# Substitutions in a nanobody against a grass HMA domain

An arginine, long and positively charged, stands out near the end of a helix in the target, an HMA domain-containing protein from the grass family, Poaceae. The site runs along this helix, through a short loop of alanine, glycine and valine, and onto a strand bearing threonine, serine and methionine.

Target sequence, possibly one domain of a larger protein: MLQQKIVIQLSMSCDKSRSKALTLAARAAGVTSMGITGDGRDQLEVVGDGVDPVCLVSCLRKKLGHAQII

Starting nanobody (VHH): QVQLVESGGGLVQPGGSLRLSCVASGFTLDSYSMNWFRQAPGKEREFVAGVNNNSVKTYYADSVKGRFTVSRDDAKNTVYLQMNSLKPEDTGVYYCKRNARSPAGNLWGQGTQVTVSS

Modelled complex:
Amino acid sequence: MLQQKIVIQLSMSCDKSRSKALTLAARAAGVTSMGITGDGRDQLEVVGDGVDPVCLVSCLRKKLGHAQII
Amino acid sequence: QVQLVESGGGLVQPGGSLRLSCVASGFTLDSYSMNWFRQAPGKEREFVAGVNNNSVKTYYADSVKGRFTVSRDDAKNTVYLQMNSLKPEDTGVYYCKRNARSPAGNLWGQGTQVTVSS
């Protein structure tokens, strides 16, 4: 089965920013799993099928400021 | 028709427990990732917990990790949220959501009220 794994670096890592990131990811079409990763707990990992990574990053930038696919 | 119906909410004292259920009608859960959200008065709806479409991986918001457990029983077409060690901050309307491959296929339940107060 084809699956996408998208990791997005966030500029902030606080409880509120992580909650907003998870909320946005959980609302996105195609997402089947997600979590907060990275040593600083500042990366959003998304697994899915049919996820639009440009749209997801745009939404994250709008709510949280800087976000970058890595 | 196609719907999700949440139940199990109620009034509980801090430290108490509740078990929420989300029953799907008109479709089978087994191909869908399922998420729980909550919304407190005056706040945006926020992610709480989810379970992937093969029932193996669960994921949680930081604020509920270790206290809440999400699970699914595809034979009963039902998702559960076990909520332990409840706090007043957990108060809100809890919604079940089916993730879809497109925005048009997203489906929300009607919500069930959870109130944690002495």

Residues are numbered sequentially along each chain, not by an antibody scheme. However plausible, the structures and binding effects here are all computed rather than measured.

In the starting model, the nanobody's framework covers the helix. Its Phe37 rests against target Ala26 and Arg27, its Trp108 against that same arginine, and its Phe47 against target Leu22, Thr23, Ala26 and Met34. Of the binder's variable loops, CDR1 and CDR2 meet the strand, while CDR3 follows the short loop.

## Step 1: Lys97Val

The Lys97Val change is predicted to hurt binding. Binder Lys97, in CDR3, donates a hydrogen bond to the backbone of target Ala26. The much shorter valine finds no lasting contact, and binder Trp108 also comes away from target Arg27. Lysine's reach probably helps fill this part of the interface, and it stays.

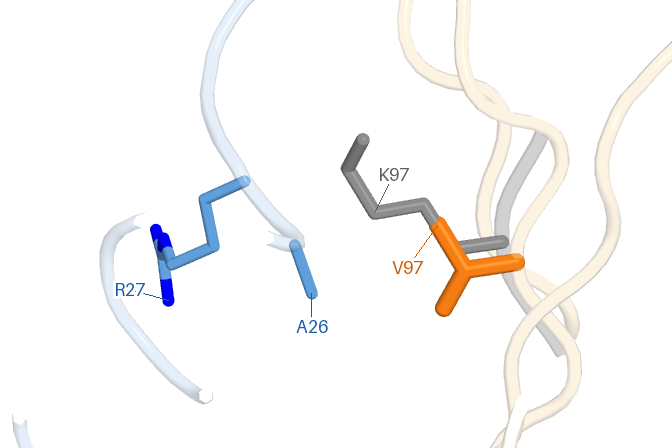
Lys97Val, with the old side chain in gray, the new one in orange, and target Ala26 and Arg27 in blue. The close-ups each come from a single predicted structure, whose polar contacts are dashed; a bond that most other predictions lack is treated as absent in the text.

## Step 2: Lys57Phe

Next to the best design so far, still the starting one, the Lys57Phe variant is predicted to bind worse. Binder Lys57 in CDR2 only grazes target Ser33, and phenylalanine settles against nothing on the target. The hydrogen bond from binder Glu46 to target Ser19 also disappears. An aromatic ring with no surface to cover may be a poor trade for a flexible, water-friendly side chain.

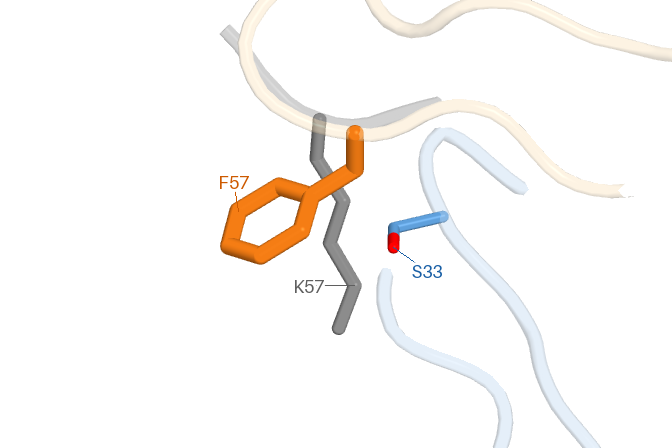
Lys57Phe, shown with target Ser33.

## Step 3: Asn35Arg

After Asn35Arg, modelled binding deteriorates sharply. Binder Asn35 in CDR1 just reaches target Ala26, whereas arginine presses against it and hydrogen-bonds to the backbone of target Ala26 and Val31. Meanwhile, binder Ser33 loses its packing against target Thr32. The added contacts do not account for such a decline; one possibility is that fitting a large, charged group here costs more than its hydrogen bonds repay.

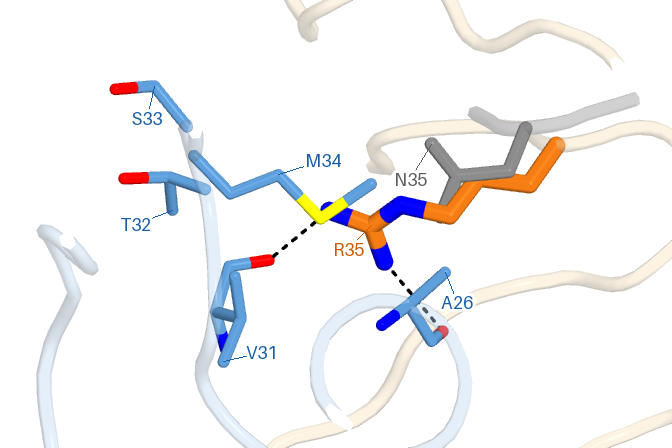
Asn35Arg, shown with target Ala26 and Val31 through Met34.

## Step 4: Ser33Asp and Tyr59Arg

Given Ser33Asp and Tyr59Arg, the variant is expected to fall far short of the best design so far in binding. Beforehand, binder Ser33 in CDR1 lies against target Thr32 and hydrogen-bonds to its backbone, while binder Tyr59 in CDR2 covers target Ser33 and Met34. The variant cannot be placed reliably on the target. Both substitutions bring charge to an uncharged stretch of strand, and either could be responsible.

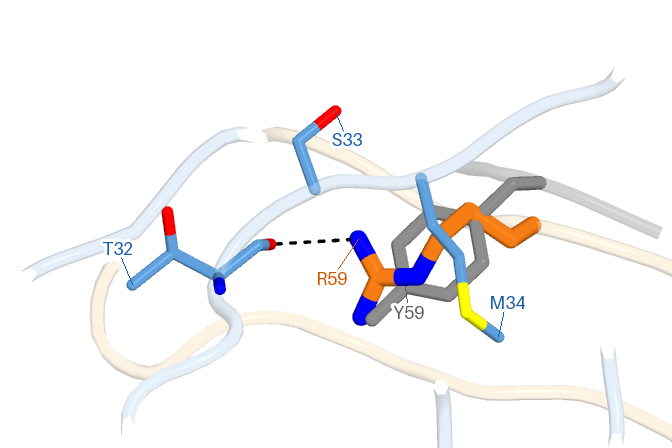
Tyr59Arg, shown with target Thr32, Ser33 and Met34.

## Step 5: Asn99Ser

The Asn99Ser change weakens predicted binding. Binder Asn99 in CDR3 hydrogen-bonds to the backbone of target Val31, a residue that serine merely brushes. Serine is also polar, but it is shorter, and its hydroxyl probably cannot span the distance that the amide does. Asparagine is retained.

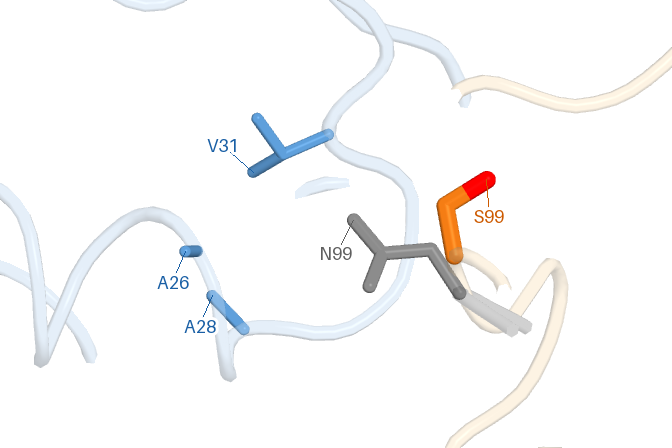
Asn99Ser, shown with target Ala26, Ala28 and Val31.

## Step 6: Tyr59Gly and Ala100Thr

Compared with the best design so far, the variant with Tyr59Gly and Ala100Thr is computed to bind much worse. Glycine removes the binder ring that covers target Ser33 and Met34. Threonine adds a branched side chain in CDR3, where the backbone of binder Ala100 hydrogen-bonds to that of target Gly30. No dependable arrangement of the complex emerges, so lost packing and a disturbed backbone pairing both remain possible causes.

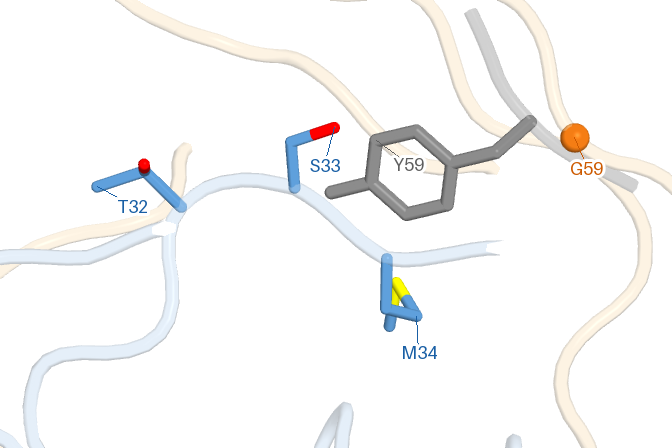
Tyr59Gly, shown with target Thr32, Ser33 and Met34.

## Step 7: Ser33Asp and Ala100Gln

With Ser33Asp and Ala100Gln, predicted binding drops steeply. The original binder residues hold the target backbone at Thr32 and Gly30, respectively, and the variant's placement is too uncertain to read new contacts. Ser33Asp is shared with step 4, which casts suspicion on a carboxylate beside the strand, but neither step separates it from its partner. The starting design stands.

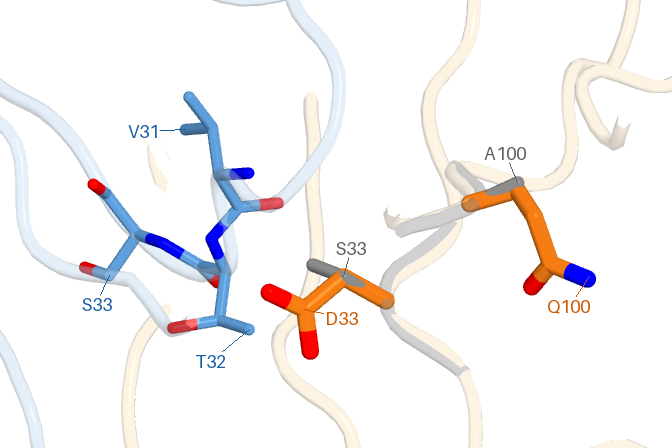
Ser33Asp and Ala100Gln, with the variant laid onto the earlier design's pose beside target Val31, Thr32 and Ser33.

## Step 8: Ser33Ala and Asn54Gln

Given Ser33Ala and Asn54Gln, the variant is expected to surpass the best design so far in binding. Binder Ala33 still sits against target Thr32, although serine's hydrogen bond is gone. Binder position 54 in CDR2 has no persistent target contact with either side chain.

A methyl group may suit this spot because, unlike a hydroxyl, it gives up no hydrogen bonds to water on burial. The gain belongs to the pair, however, and both substitutions are carried forward.

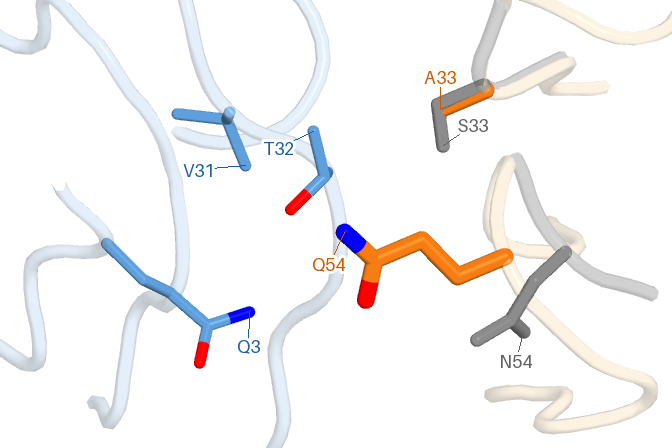
Ser33Ala and Asn54Gln, shown with target Gln3, Val31 and Thr32.

## Step 9: Ala33Gln

The Ala33Gln change is predicted to hurt binding badly. Glutamine touches target Thr32 as alanine does. Elsewhere, binder Tyr59 gains a hydrogen bond to target Ser33, binder Asp62 leans on target Arg18, and binder Lys65 approaches the like charge of target Arg41. These mixed shifts do not explain the size of the loss, though a long side chain may be hard to accommodate here. Alanine stays.

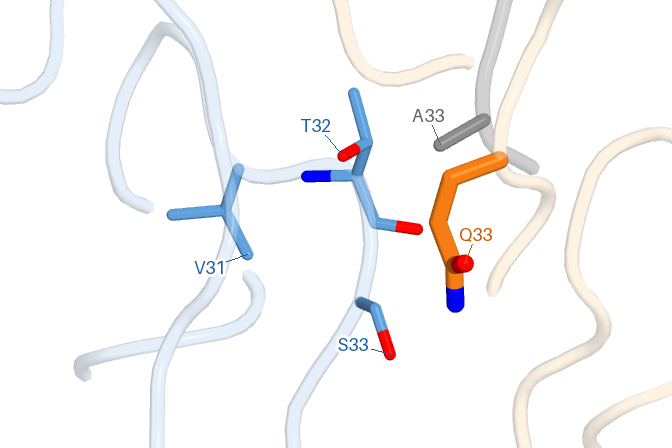
Ala33Gln, shown with target Val31, Thr32 and Ser33.

## Step 10: Pro103Val

Next to the best design so far, the Pro103Val variant is predicted to bind about equally well. Either residue at this CDR3 position only skims target Ala29, and binder Lys65 again moves near target Arg41. Exchanging one compact nonpolar side chain for another at the rim seems to matter little. Proline is kept.

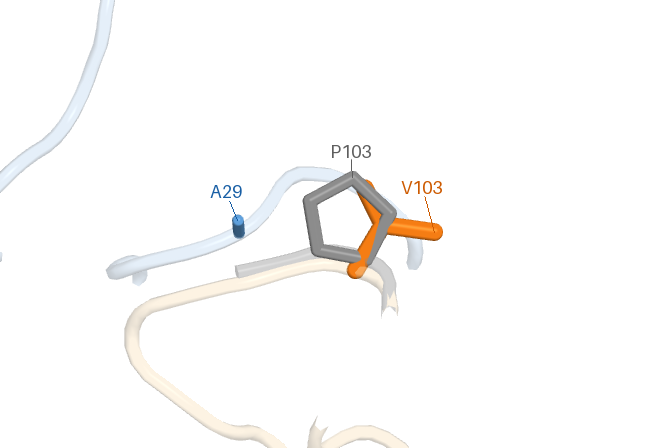
Pro103Val, shown with target Ala29.

## Step 11: Asn53Asp and Pro103Asp

After Asn53Asp and Pro103Asp, computed binding deteriorates. Binder position 53 in CDR2 keeps its faint contact with target Thr32, while position 103 loses its light touch on target Ala29. Binder Ala100 now packs against that alanine, but binder Arg101 loses its packing and salt bridge with target Asp49, and binder Lys65 nears target Arg41. Added negative charge may rearrange CDR3, though neither substitution can be singled out. Both are dropped.

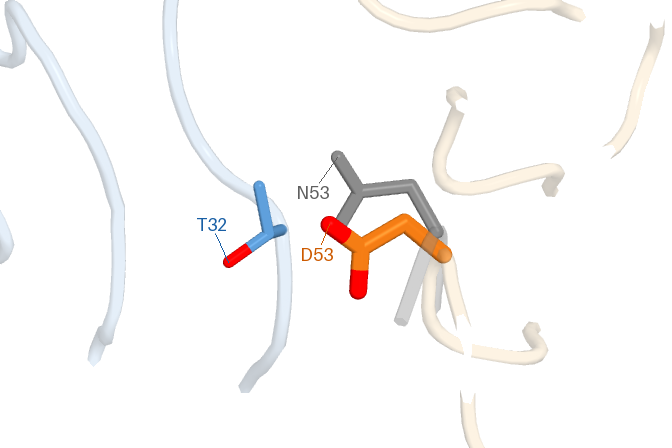
Asn53Asp, shown with target Thr32.

## Step 12: Asn99Ile

With Asn99Ile, the variant is expected to fall well below the best design so far in binding. In that design, binder Asn99 hydrogen-bonds to the backbone of target Ala28 and Val31. Isoleucine can only pack, against target Gly30 and Val31. Binder Lys97 gains a hydrogen bond to the backbone of target Arg27, while binder Trp108 leaves that residue. The large loss suggests that the target loop's backbone needs a polar partner.

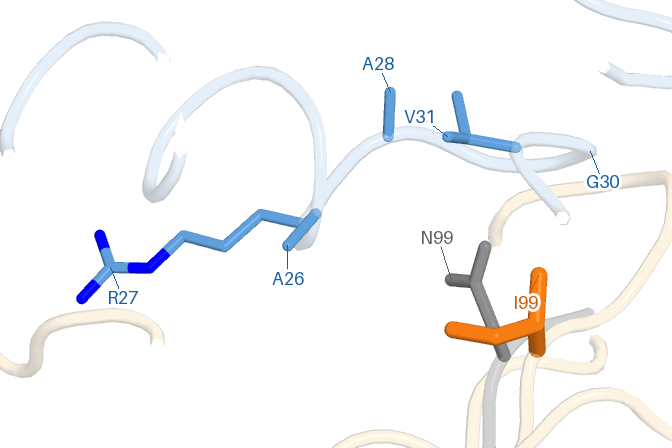
Asn99Ile, shown with target Ala26, Arg27, Ala28, Gly30 and Val31.

## Step 13: Asn106Glu

The Asn106Glu change is predicted to help binding. Binder Asn106 in CDR3 hardly reaches target Arg27, but the longer, negatively charged glutamate forms a salt bridge with it. The positive charge of binder Arg45 also no longer sits close to that arginine. This better charge matching apparently outweighs the loss of the hydrogen bond from binder Lys97 to target Ala26. Glu106 is carried forward with Ala33 and Gln54.

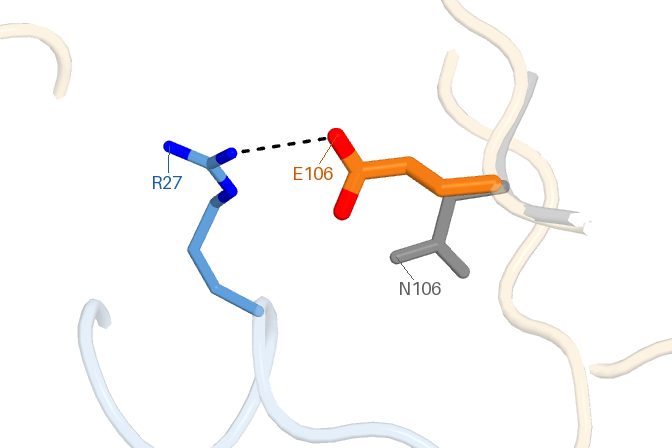
Asn106Glu, shown with target Arg27.

## Step 14: Tyr59Phe

Set beside the best design so far, the Tyr59Phe variant binds about as well in the model. Binder Tyr59 covers target Ser33 and Met34 and here also hydrogen-bonds to the backbone of target Thr32. Phenylalanine lacks that bond but lies against the whole stretch, and binder Lys97 regains its bond to target Ala26. The ring seems to matter more than the hydroxyl. Tyrosine remains.

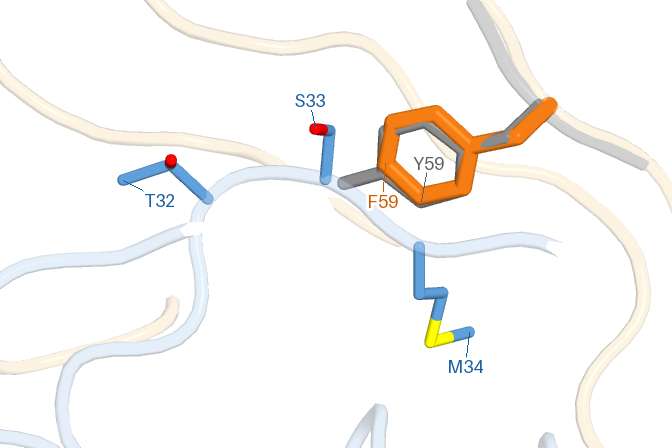
Tyr59Phe, shown with target Thr32, Ser33 and Met34.

## Step 15: Ala33Trp and Asn99Asp

Following Ala33Trp and Asn99Asp, predicted binding deteriorates severely. The binder's tryptophan meets target Met34 instead of Thr32. Its aspartate gives up asparagine's hydrogen bonds to target Ala28 and Val31 and only grazes Thr32. Binder Tyr59 also loses its bond to target Thr32, and binder Arg101 its salt bridge to target Asp49.

Either substitution could do harm: tryptophan is far bulkier than alanine, and a charged aspartate side chain cannot donate hydrogen bonds to backbone carbonyls. Neither is kept.

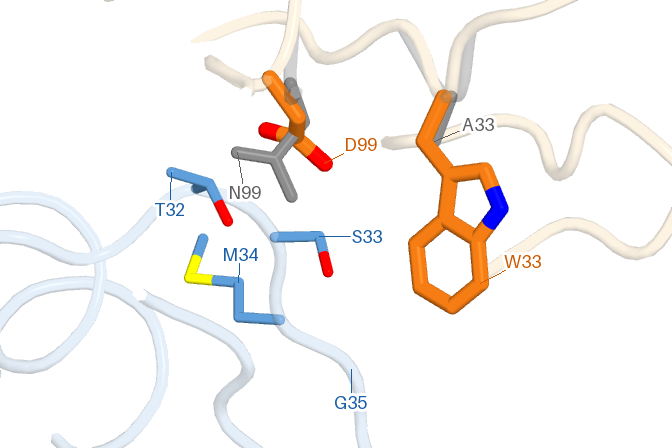
Ala33Trp and Asn99Asp, with the old binder laid onto the new pose beside target Thr32 through Gly35.

## Step 16: Asn99Tyr

Given Asn99Tyr, the variant is expected to trail the best design so far in binding by a wide margin. Tyrosine spreads over target Gly30, Val31 and Thr32, but the hydrogen bonds to the backbone of target Ala28 and Val31 vanish. Together with serine and isoleucine, this points to a need for a hydrogen-bond donor of about asparagine's length at binder position 99.

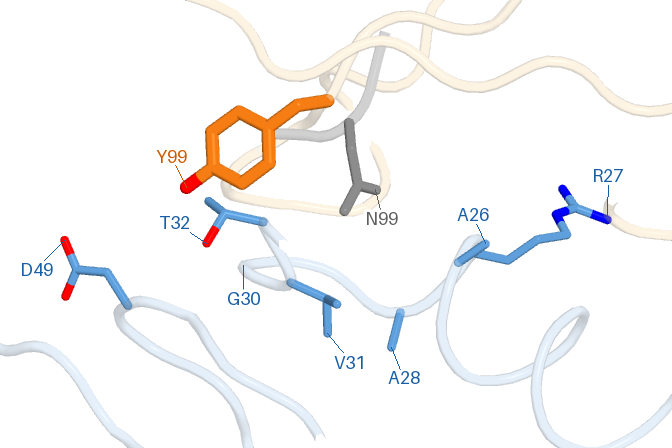
Asn99Tyr, shown with target residues including Ala28, Gly30, Val31 and Thr32.

## Step 17: Asn52Asp

The Asn52Asp change strengthens predicted binding. At this CDR2 position, both side chains make only glancing contact with target Thr32 and Ser33. The differences appear in CDR3: binder Lys97 recovers its hydrogen bond to target Ala26, binder Ala100 settles against target Ala29, and binder Arg101 loses its salt bridge to target Asp49. The local contacts do not explain the gain, which may be an indirect effect of charge or loop shape. Asp52 is carried forward.

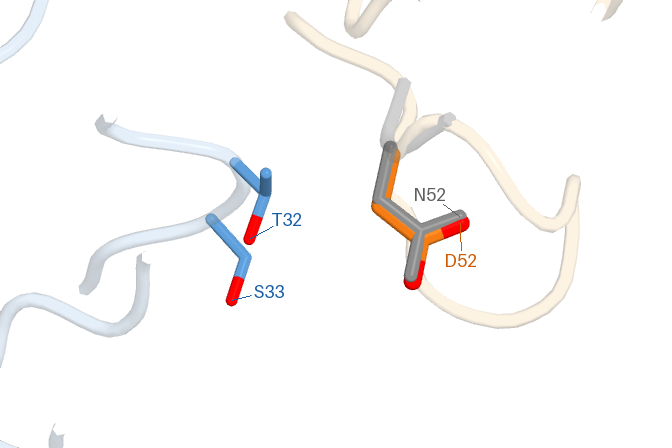
Asn52Asp, shown with target Thr32 and Ser33.

## Step 18: Glu106Gln

Next to the best design so far, the Glu106Gln variant is predicted to bind worse. The salt bridge to target Arg27 gives way to faint contact with target Arg27 and Ala29. Binder Arg101 pairs with target Asp49 again and binder Asn99 bonds to target Ala28, while binder Tyr59 and Ala100 lose packing against target Thr32 and Ala29, respectively. Glutamine is nearly glutamate's size, so the charge is probably what counts. Glu106 stays.

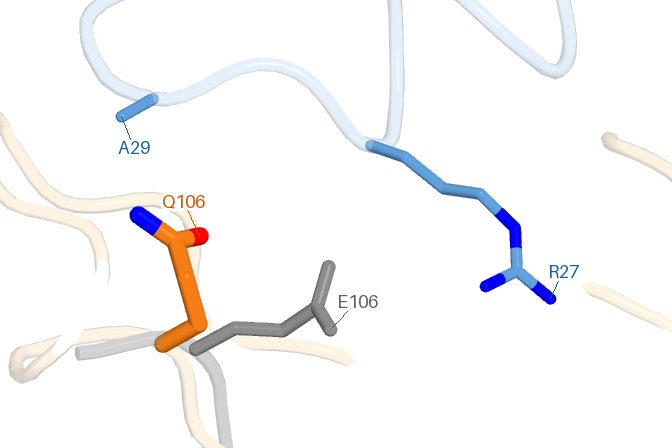
Glu106Gln, shown with target Arg27 and Ala29.

## Step 19: Ala33Ile

After Ala33Ile, modelled binding declines greatly. Isoleucine still lies against target Thr32, but binder Tyr59 no longer packs there. A salt bridge from binder Glu44 to target Lys63 and packing of binder Lys97 against target Arg27 do not compensate. Since polar glutamine and nonpolar isoleucine both fare badly in alanine's place, size is the likely problem.

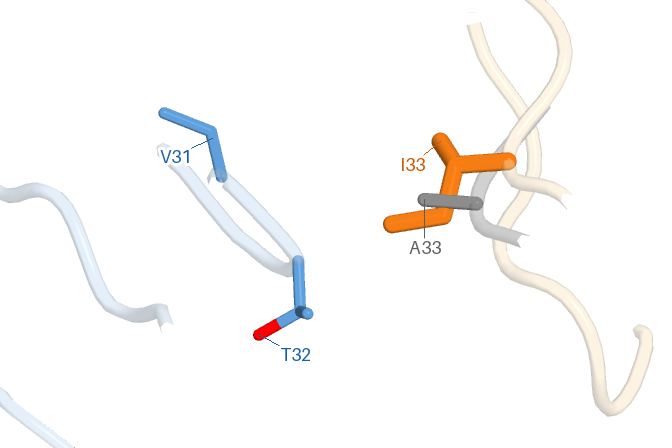
Ala33Ile, shown with target Val31 and Thr32.

## The design with Ser33Ala, Asn52Asp, Asn54Gln and Asn106Glu

The overall best is the design from step 17, which carries these four substitutions and is predicted to bind far better than the starting nanobody. Its interface is modelled with confidence.

Final sequence: QVQLVESGGGLVQPGGSLRLSCVASGFTLDSYAMNWFRQAPGKEREFVAGVDNQSVKTYYADSVKGRFTVSRDDAKNTVYLQMNSLKPEDTGVYYCKRNARSPAGELWGQGTQVTVSS

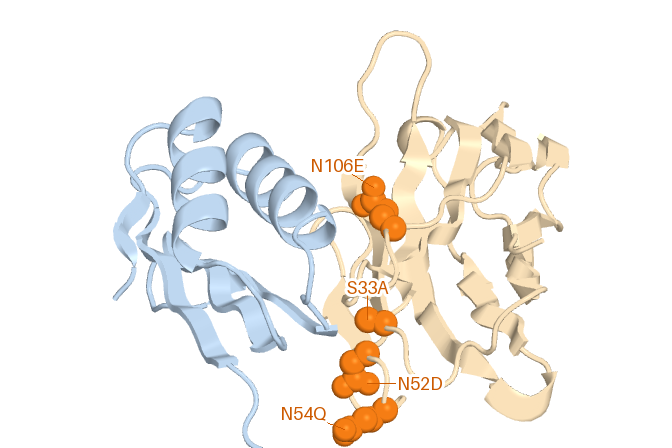
The final complex, with the target in pale blue, the binder in pale orange, and the side chains that differ from the start as orange spheres.

## What this target wants from a binder

Along the target helix, the predictions favor a negative charge at binder position 106, where glutamate pairs with target Arg27 and outperforms both neutral amides. Binder Phe37, Phe47 and Trp108 provide aromatic cover, binder Glu46 bonds to target Ser19, and binder Asp62 pairs with target Arg18 and Arg41, although none of these framework residues is tested by substitution. Near target Ala26, lysine is preferred to valine at binder position 97, and asparagine strongly to arginine at 35.

At the target loop, the models favor hydrogen bonds to the backbone: binder Asn99 to target Val31, and the backbone of binder Ala100 to target Gly30. Shorter, nonpolar or aromatic replacements for that asparagine all lower predicted binding.

Against the strand, they favor a small residue such as alanine at binder position 33 and an aromatic ring, tyrosine or phenylalanine, at 59. Aspartate is preferred at binder position 52 for reasons that remain unclear, and Gln54 has no demonstrated effect of its own.

The predictions argue against bulk at binder positions 33 and 35, a ring without a partner at 57, and trading the hydrogen bonds at 99 for packing. On this surface, a side chain that touches more of the target can still be predicted to bind it much less well.